The binder, a nanobody, covers a mostly helical surface on a carrier domain-containing protein from Candidatus Paceibacterota. The patch takes in the target's N-terminus and first helix, the end of a later helix, and the acidic C-terminal tail.

Target: MTAAAAILAQVSNTIAEITGNDIEEVVAEALFEDDLGMSELELEKVIRTLNKKLGINLQLETVLSEGIEDVGALAQMVAEETELG

Starting nanobody: QVQLQESGGGLVQAGGSLRLSCAASGRTDSILMMGWFRKAPGKEREFVAAIDWDFDYTYYADSVKGRFAFSRDNAKNTVYLQMNSLKPEDTAVYYCVAYALDPGPSGRNVLSEYWGQGTQVTVSS

Backbone model:
Amino acid sequence: MTAAAAILAQVSNTIAEITGNDIEEVVAEALFEDDLGMSELELEKVIRTLNKKLGINLQLETVLSEGIEDVGALAQMVAEETELG
Amino acid sequence: QVQLQESGGGLVQAGGSLRLSCAASGRTDSILMMGWFRKAPGKEREFVAAIDWDFDYTYYADSVKGRFAFSRDNAKNTVYLQMNSLKPEDTAVYYCVAYALDPGPSGRNVLSEYWGQGTQVTVSS
């Protein structure tokens, strides 16, 4: 498992915990709304949880303005906020 | 920052069981995930299993699903890999790994990998 895969796992775990989806359904290509039924409120909670867990400062407004709509795209954005060692 | 100590490897007949342990010490409050990898002669190192430190979600390679069980002891910073229905192809050195956040010089956290020394598992036919 690479550092990037570890970040993807952190994002997927957080989404599964907040939305109640089975972890097996929260794959990189899963769309927040269409595949996971995630509300904007749930997305905001995911972002806040990731910020706290990883010590980063993503904004919901930035996620939305950059058109981030799937798990993998969010994970890439999170990885860009974290140095990979 | 994080030190890992593996134990529990050995020689076992096909169909048998072993339980691997990995004890973490040091800055264990910074751990995000722990996992197991294995390396067989002539093969690349491969992922076996991982566990999320906060929510206890577990992940398994397809080749071990239903046979291996990852768990942890919350009080001891220790994870376990229960290996059942072992096959000769499970023969490998098994490595414990931790993924942890360390402070970086830029003020950003660094996601670091920490590896144990490995423990040999040999499954005879």

Structures and outcomes alike are computed here, not measured. Numbering is sequential along each chain rather than by an antibody scheme. Every replacement is in the binder, and each trial is compared with the baseline, the best design so far.

What happens with D54E in CDR2 and L111Y in CDR3? Predicted binding is weaker, so the baseline stays. E54 keeps the salt bridge to target K53. Y111 keeps its backbone hydrogen bonds but trades packing on target A3 and I7 for A6 and L84, while binder Y99 loses target A6. The ring may be too bulky, though neither replacement is tested alone.

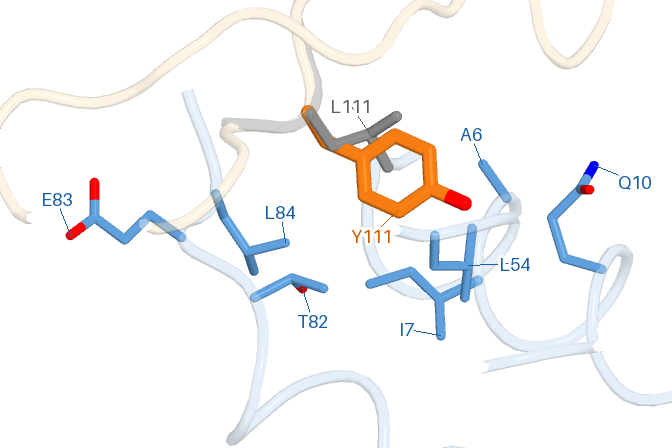
L111Y beside target A6, I7 and L84, with the old side chain gray, the new one orange and target residues blue. Dashes in these pictures mark polar contacts in a single prediction; a bond that most other predictions lack is treated as absent in the text.

How does Y57D in CDR2 fare with R108K in CDR3? The design ranks far lower and is dropped. Y57 normally lies against target N13, A16, E17 and I23 and hydrogen-bonds to E17, while R108 bonds to the backbone of target E80 and E81. The variant has no reliable placement, but a small acid near E17 is a plausible liability.

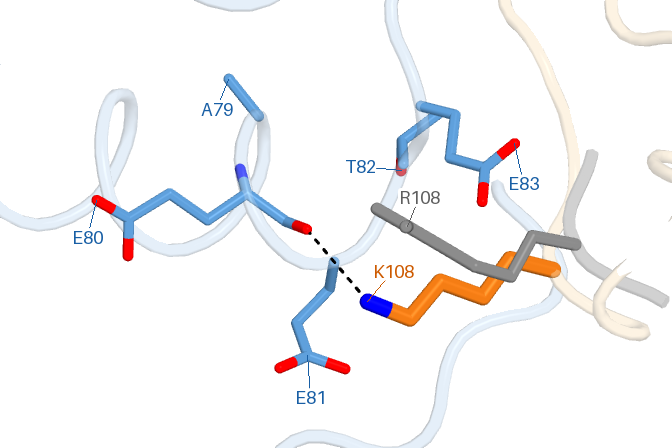
R108K with target E80, E81 and E83.

What does Y59E in CDR2 do alone? Predicted binding is improved, and this becomes the baseline. The tyrosine's hydrogen bond to target N13 and packing on I23 disappear, and the glutamate only grazes target M1. Binder F55 gains target T14, while binder L32 loses target K53. These contacts do not readily explain the gain.

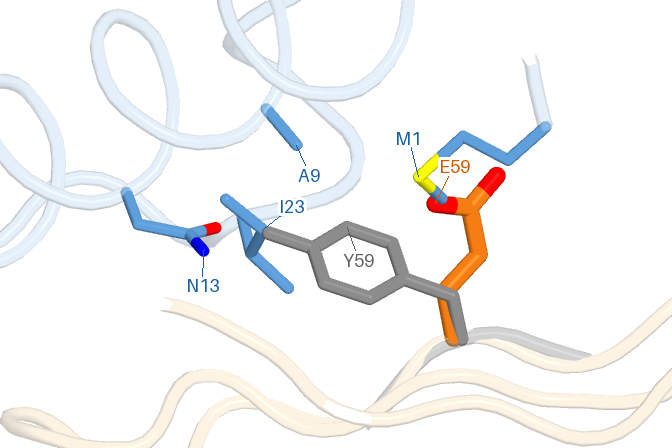
Y59E with target M1, N13 and I23.

What about F55P, also in CDR2? Predicted binding is reduced, and F55 stays. Its ring packs on target N13, T14, E17 and K53, whereas proline reaches only N13 and E17. Binder D54 swaps its salt bridge to K53 for a backbone hydrogen bond, and binder Y57 loses part of its hold on E17. Proline probably covers less surface and reshapes the loop.

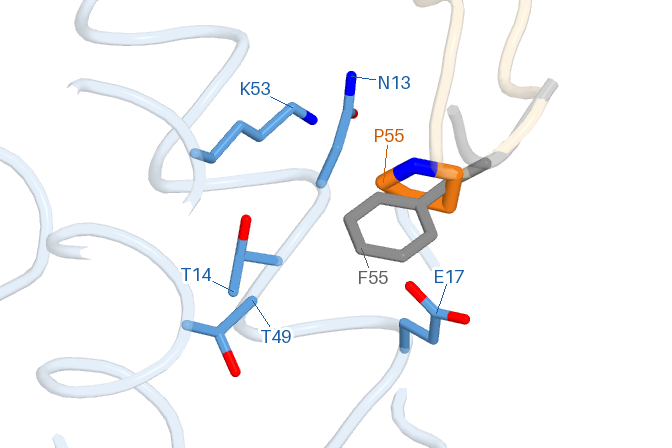
F55P with target N13, T14, E17 and K53.

Suppose D52H in CDR2 is combined with Y99I in CDR3? The result is a much poorer predicted binder and is discarded. In the baseline, D52 hydrogen-bonds to target Q10 and N13 and pairs with K53, while Y99 packs on target M1 and A6 and bonds to the M1 backbone. Histidine lacks the negative charge and isoleucine the hydroxyl, but with no dependable model of the complex, their effects cannot be separated.

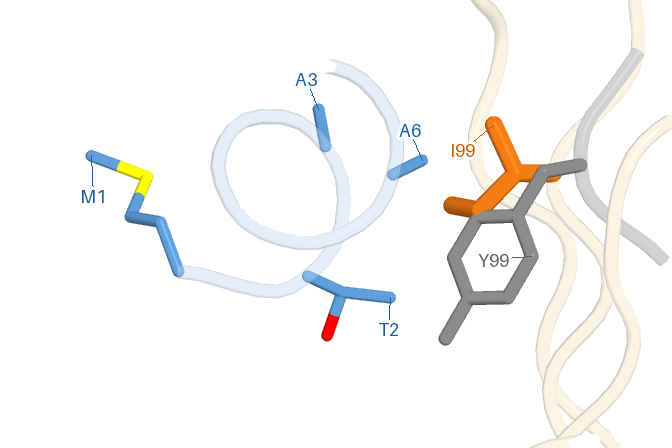
Y99I with target M1, A3 and A6.

What if only that CDR3 position changes, with Y99R? Predicted binding is far weaker, so tyrosine remains. Arginine can donate hydrogen bonds, yet the variant finds no convincing position on the target. A flexible, charged side chain seems a poor substitute for a ring against the nonpolar M1 and A6.

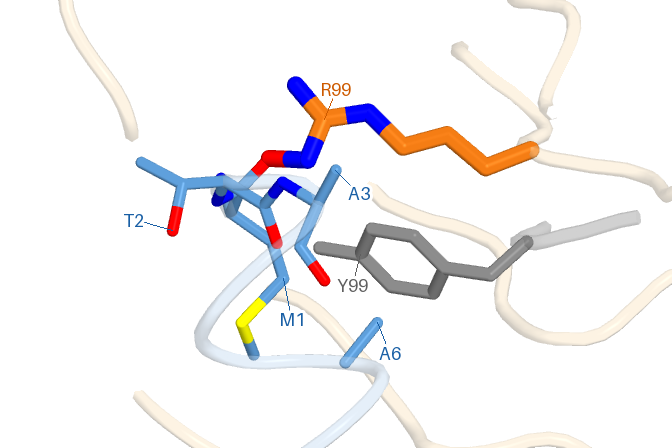
Y99R with target M1, T2 and A6.

How does the design respond to S106D in CDR3? Predicted binding is essentially unchanged, and the baseline keeps serine. A hydrogen bond to target E83 gives way to two negative charges close together. That would ordinarily be unfavorable, so this spot may be exposed enough for water to soften the repulsion.

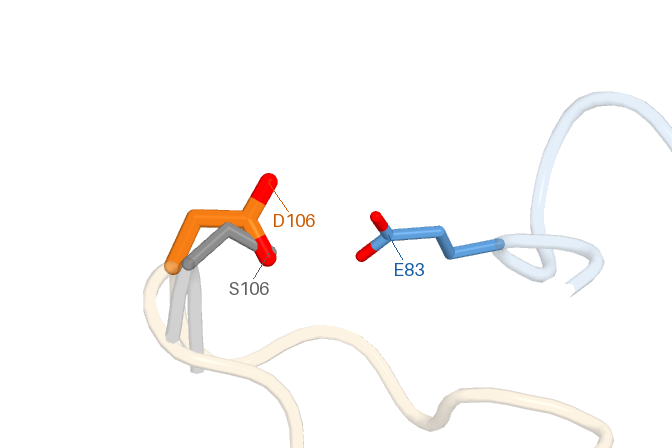
S106D with target E83.

What comes of V110T and L111V, neighbors in CDR3? The design is expected to be a stronger binder, and both are carried forward. T110 packs on target E83 as valine did and adds hydrogen bonds to the backbone of E83 and G85. V111 still packs on target A3 and I7, though the backbone bonds of L111 go. Binder S106 gains a backbone bond to E83, and binder F47 loses target M1. A hydroxyl plausibly suits the exposed tail, but the credit belongs to the pair.

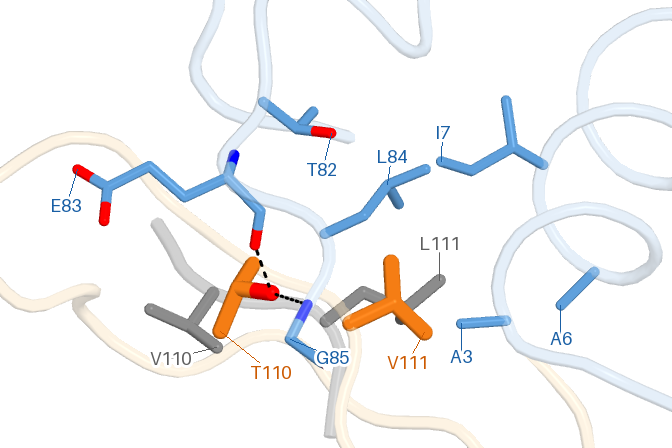
V110T and L111V with target A3, I7, E83 and G85.

And Y99I together with N109L, both in CDR3? The design ranks much lower and is set aside. I99 still packs on target M1 and A6 but cannot make the hydroxyl's bond to M1. N109 had bonded to the backbone of target L54 and E83, whereas leucine merely rests on G55. Losing polar anchors likely outweighs a new bond from binder E113 to target A3.

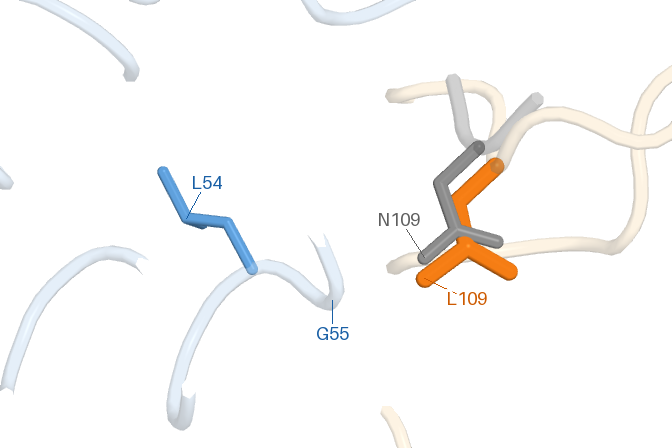
N109L with target L54 and G55.

Where do Y57V in CDR2 and E113H in CDR3 lead? Predicted binding is greatly reduced, and neither is kept. The variant's placement is too uncertain to read contacts from. E113 only brushes target M1, T2 and A3, so suspicion falls on losing the broad contact of Y57 with target N13, A16, E17 and I23, though the pairing leaves that unproven.

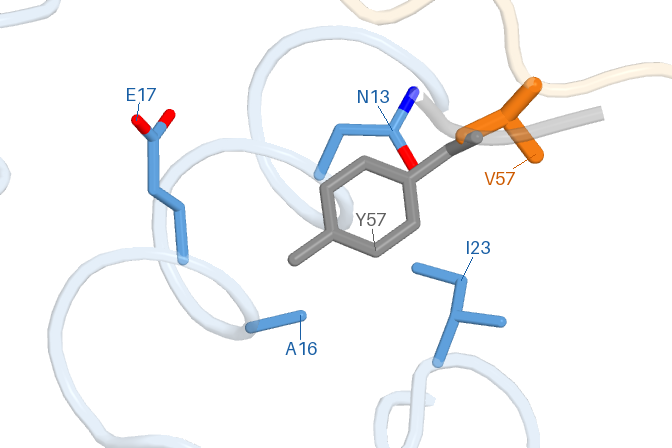
Y57V with target N13, A16, E17 and I23.

What is the effect of M33Q in CDR1 with Y99G in CDR3? This is a far poorer predicted binder, leaving the baseline in place. M33 and Y99 both cover target M1 and A6, and M33 also reaches A9. No trustworthy arrangement emerges, perhaps because one side chain turns polar and the other vanishes over the same nonpolar patch.

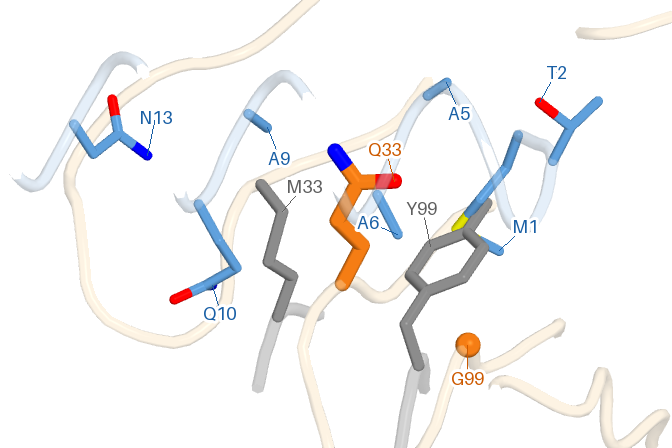
M33Q and Y99G with target M1, A6 and A9.

How does D52P in CDR2 do on its own? Predicted binding is much weaker, so aspartate stays. The hydrogen bonds to target Q10 and N13 and the salt bridge to K53 give way to glancing contact with A9, Q10 and N13. Binder M33 and Y57 also lose packing along that helix, despite gains elsewhere near the target's N-terminus. The aspartate appears to hold its neighbors in position.

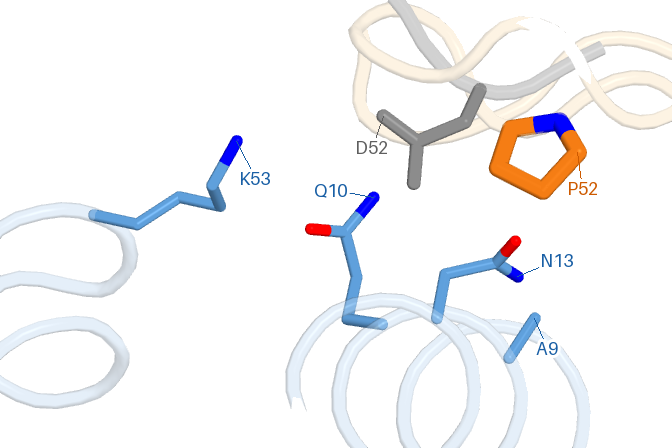
D52P with target A9, Q10, N13 and K53.

What does a large ring do in CDR3, with S106Y? The design ranks about the same and is not adopted. Serine's hydrogen bonds to target E83 are lost and tyrosine hardly reaches that residue, though binder P105 now packs on it. As with aspartate, the position seems tolerant.

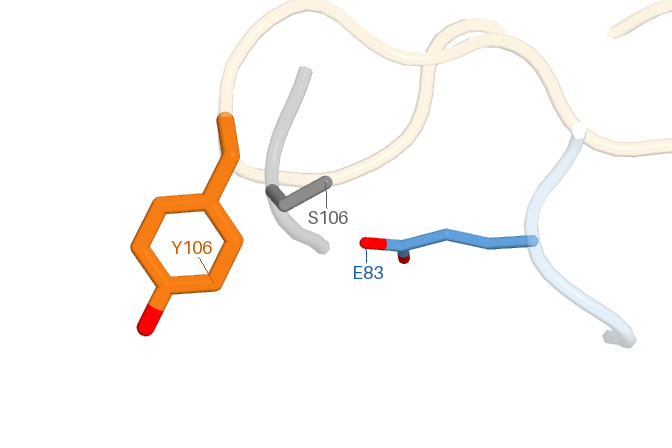
S106Y with target E83.

What follows from L101V in CDR3? Predicted binding is stronger, and valine joins the baseline. It packs on target L54, just as leucine does. Around it, binder L32 regains target K53, P105 packs on target E83, and N109 adds a bond to the backbone of target G55. The shorter side chain may let the loop settle closer.

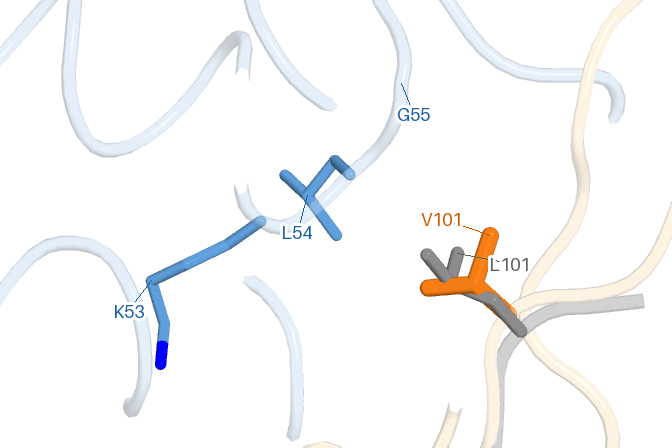
L101V with target K53, L54 and G55.

What about E59L in CDR2 alongside Y99F in CDR3? The design is expected to be a weaker binder, so both are dropped. Position 59 goes from skimming target M1 to no lasting contact. F99 packs on target T2 and A3 as well as M1 and A6, but lacks the bond to the M1 backbone. Extra packing may not repay the missing hydroxyl, although E59L could contribute.

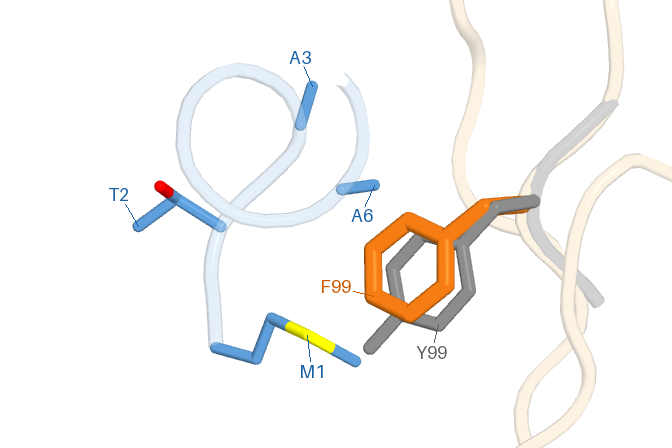
Y99F with target M1, T2, A3 and A6.

How does R108P in CDR3 turn out? Predicted binding is reduced, and arginine is retained. R108 now bonds to the backbone of target E80 and T82 and packs on T82 and E83, while proline keeps only the E83 packing. Binder P105 and S106 also lose E83, though V111 gains backbone bonds to the tail. A long, positive hydrogen-bond donor probably suits this acidic helix end.

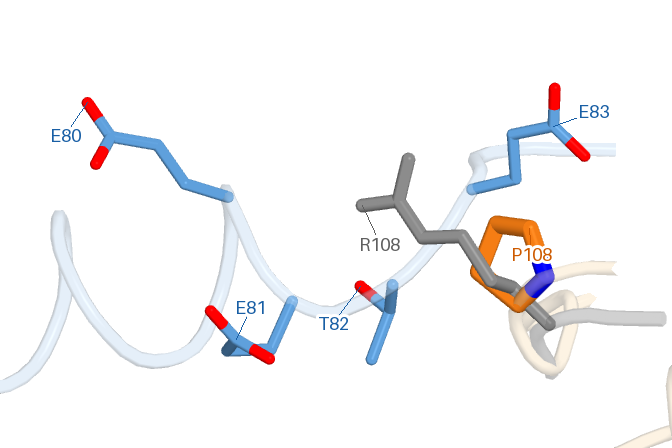
R108P with target E80, T82 and E83.

What do D52Q and F55Y do together in CDR2? The design ranks far lower, and the baseline holds. Q52 packs on target A9 and N13 without aspartate's hydrogen bonds to Q10 and N13. Y55 exchanges packing on target T14 for a hydrogen bond, while binder M33 and Y57 lose contacts along the helix. The resemblance to D52P points toward position 52, without clearing F55Y.

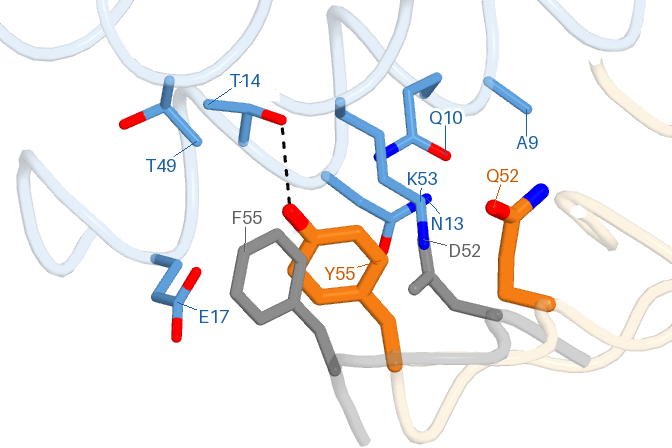
D52Q and F55Y with target Q10, N13, T14 and E17.

The best design overall carries Y59E, L101V, V110T and L111V. It is a far better predicted binder than the start, and its interface is modelled with confidence.

Final nanobody: QVQLQESGGGLVQAGGSLRLSCAASGRTDSILMMGWFRKAPGKEREFVAAIDWDFDYTEYADSVKGRFAFSRDNAKNTVYLQMNSLKPEDTAVYYCVAYAVDPGPSGRNTVSEYWGQGTQVTVSS

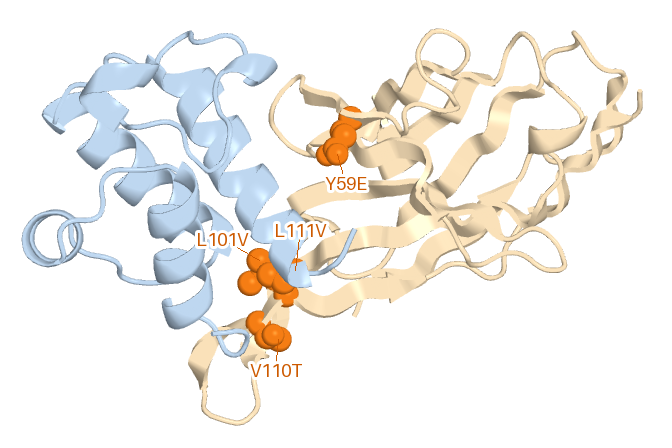
The final complex, with the target pale blue, the binder pale orange and side chains that differ from the start as orange spheres.

Along the target's first helix, the predictions favor a short acid at binder position 52, bonding to target Q10 and N13, with the rings of F55 and Y57 covering the surface around target E17. At target M1 and A6 they favor binder Y99, which offers both a ring and a hydroxyl, beside the nonpolar M33. Toward target L54 and the tail, they favor compact nonpolar side chains at binder 101 and 111 among polar partners, R108, N109 and T110. The evidence for positions 33, 57 and 109 to 111 comes only from paired replacements.

Binder position 106 appears forgiving, and position 59 needs no large contact. The predictions argue against proline at binder 52, 55 or 108, against removing the tyrosines at 57 and 99, and against giving up anchoring hydrogen bonds for packing alone.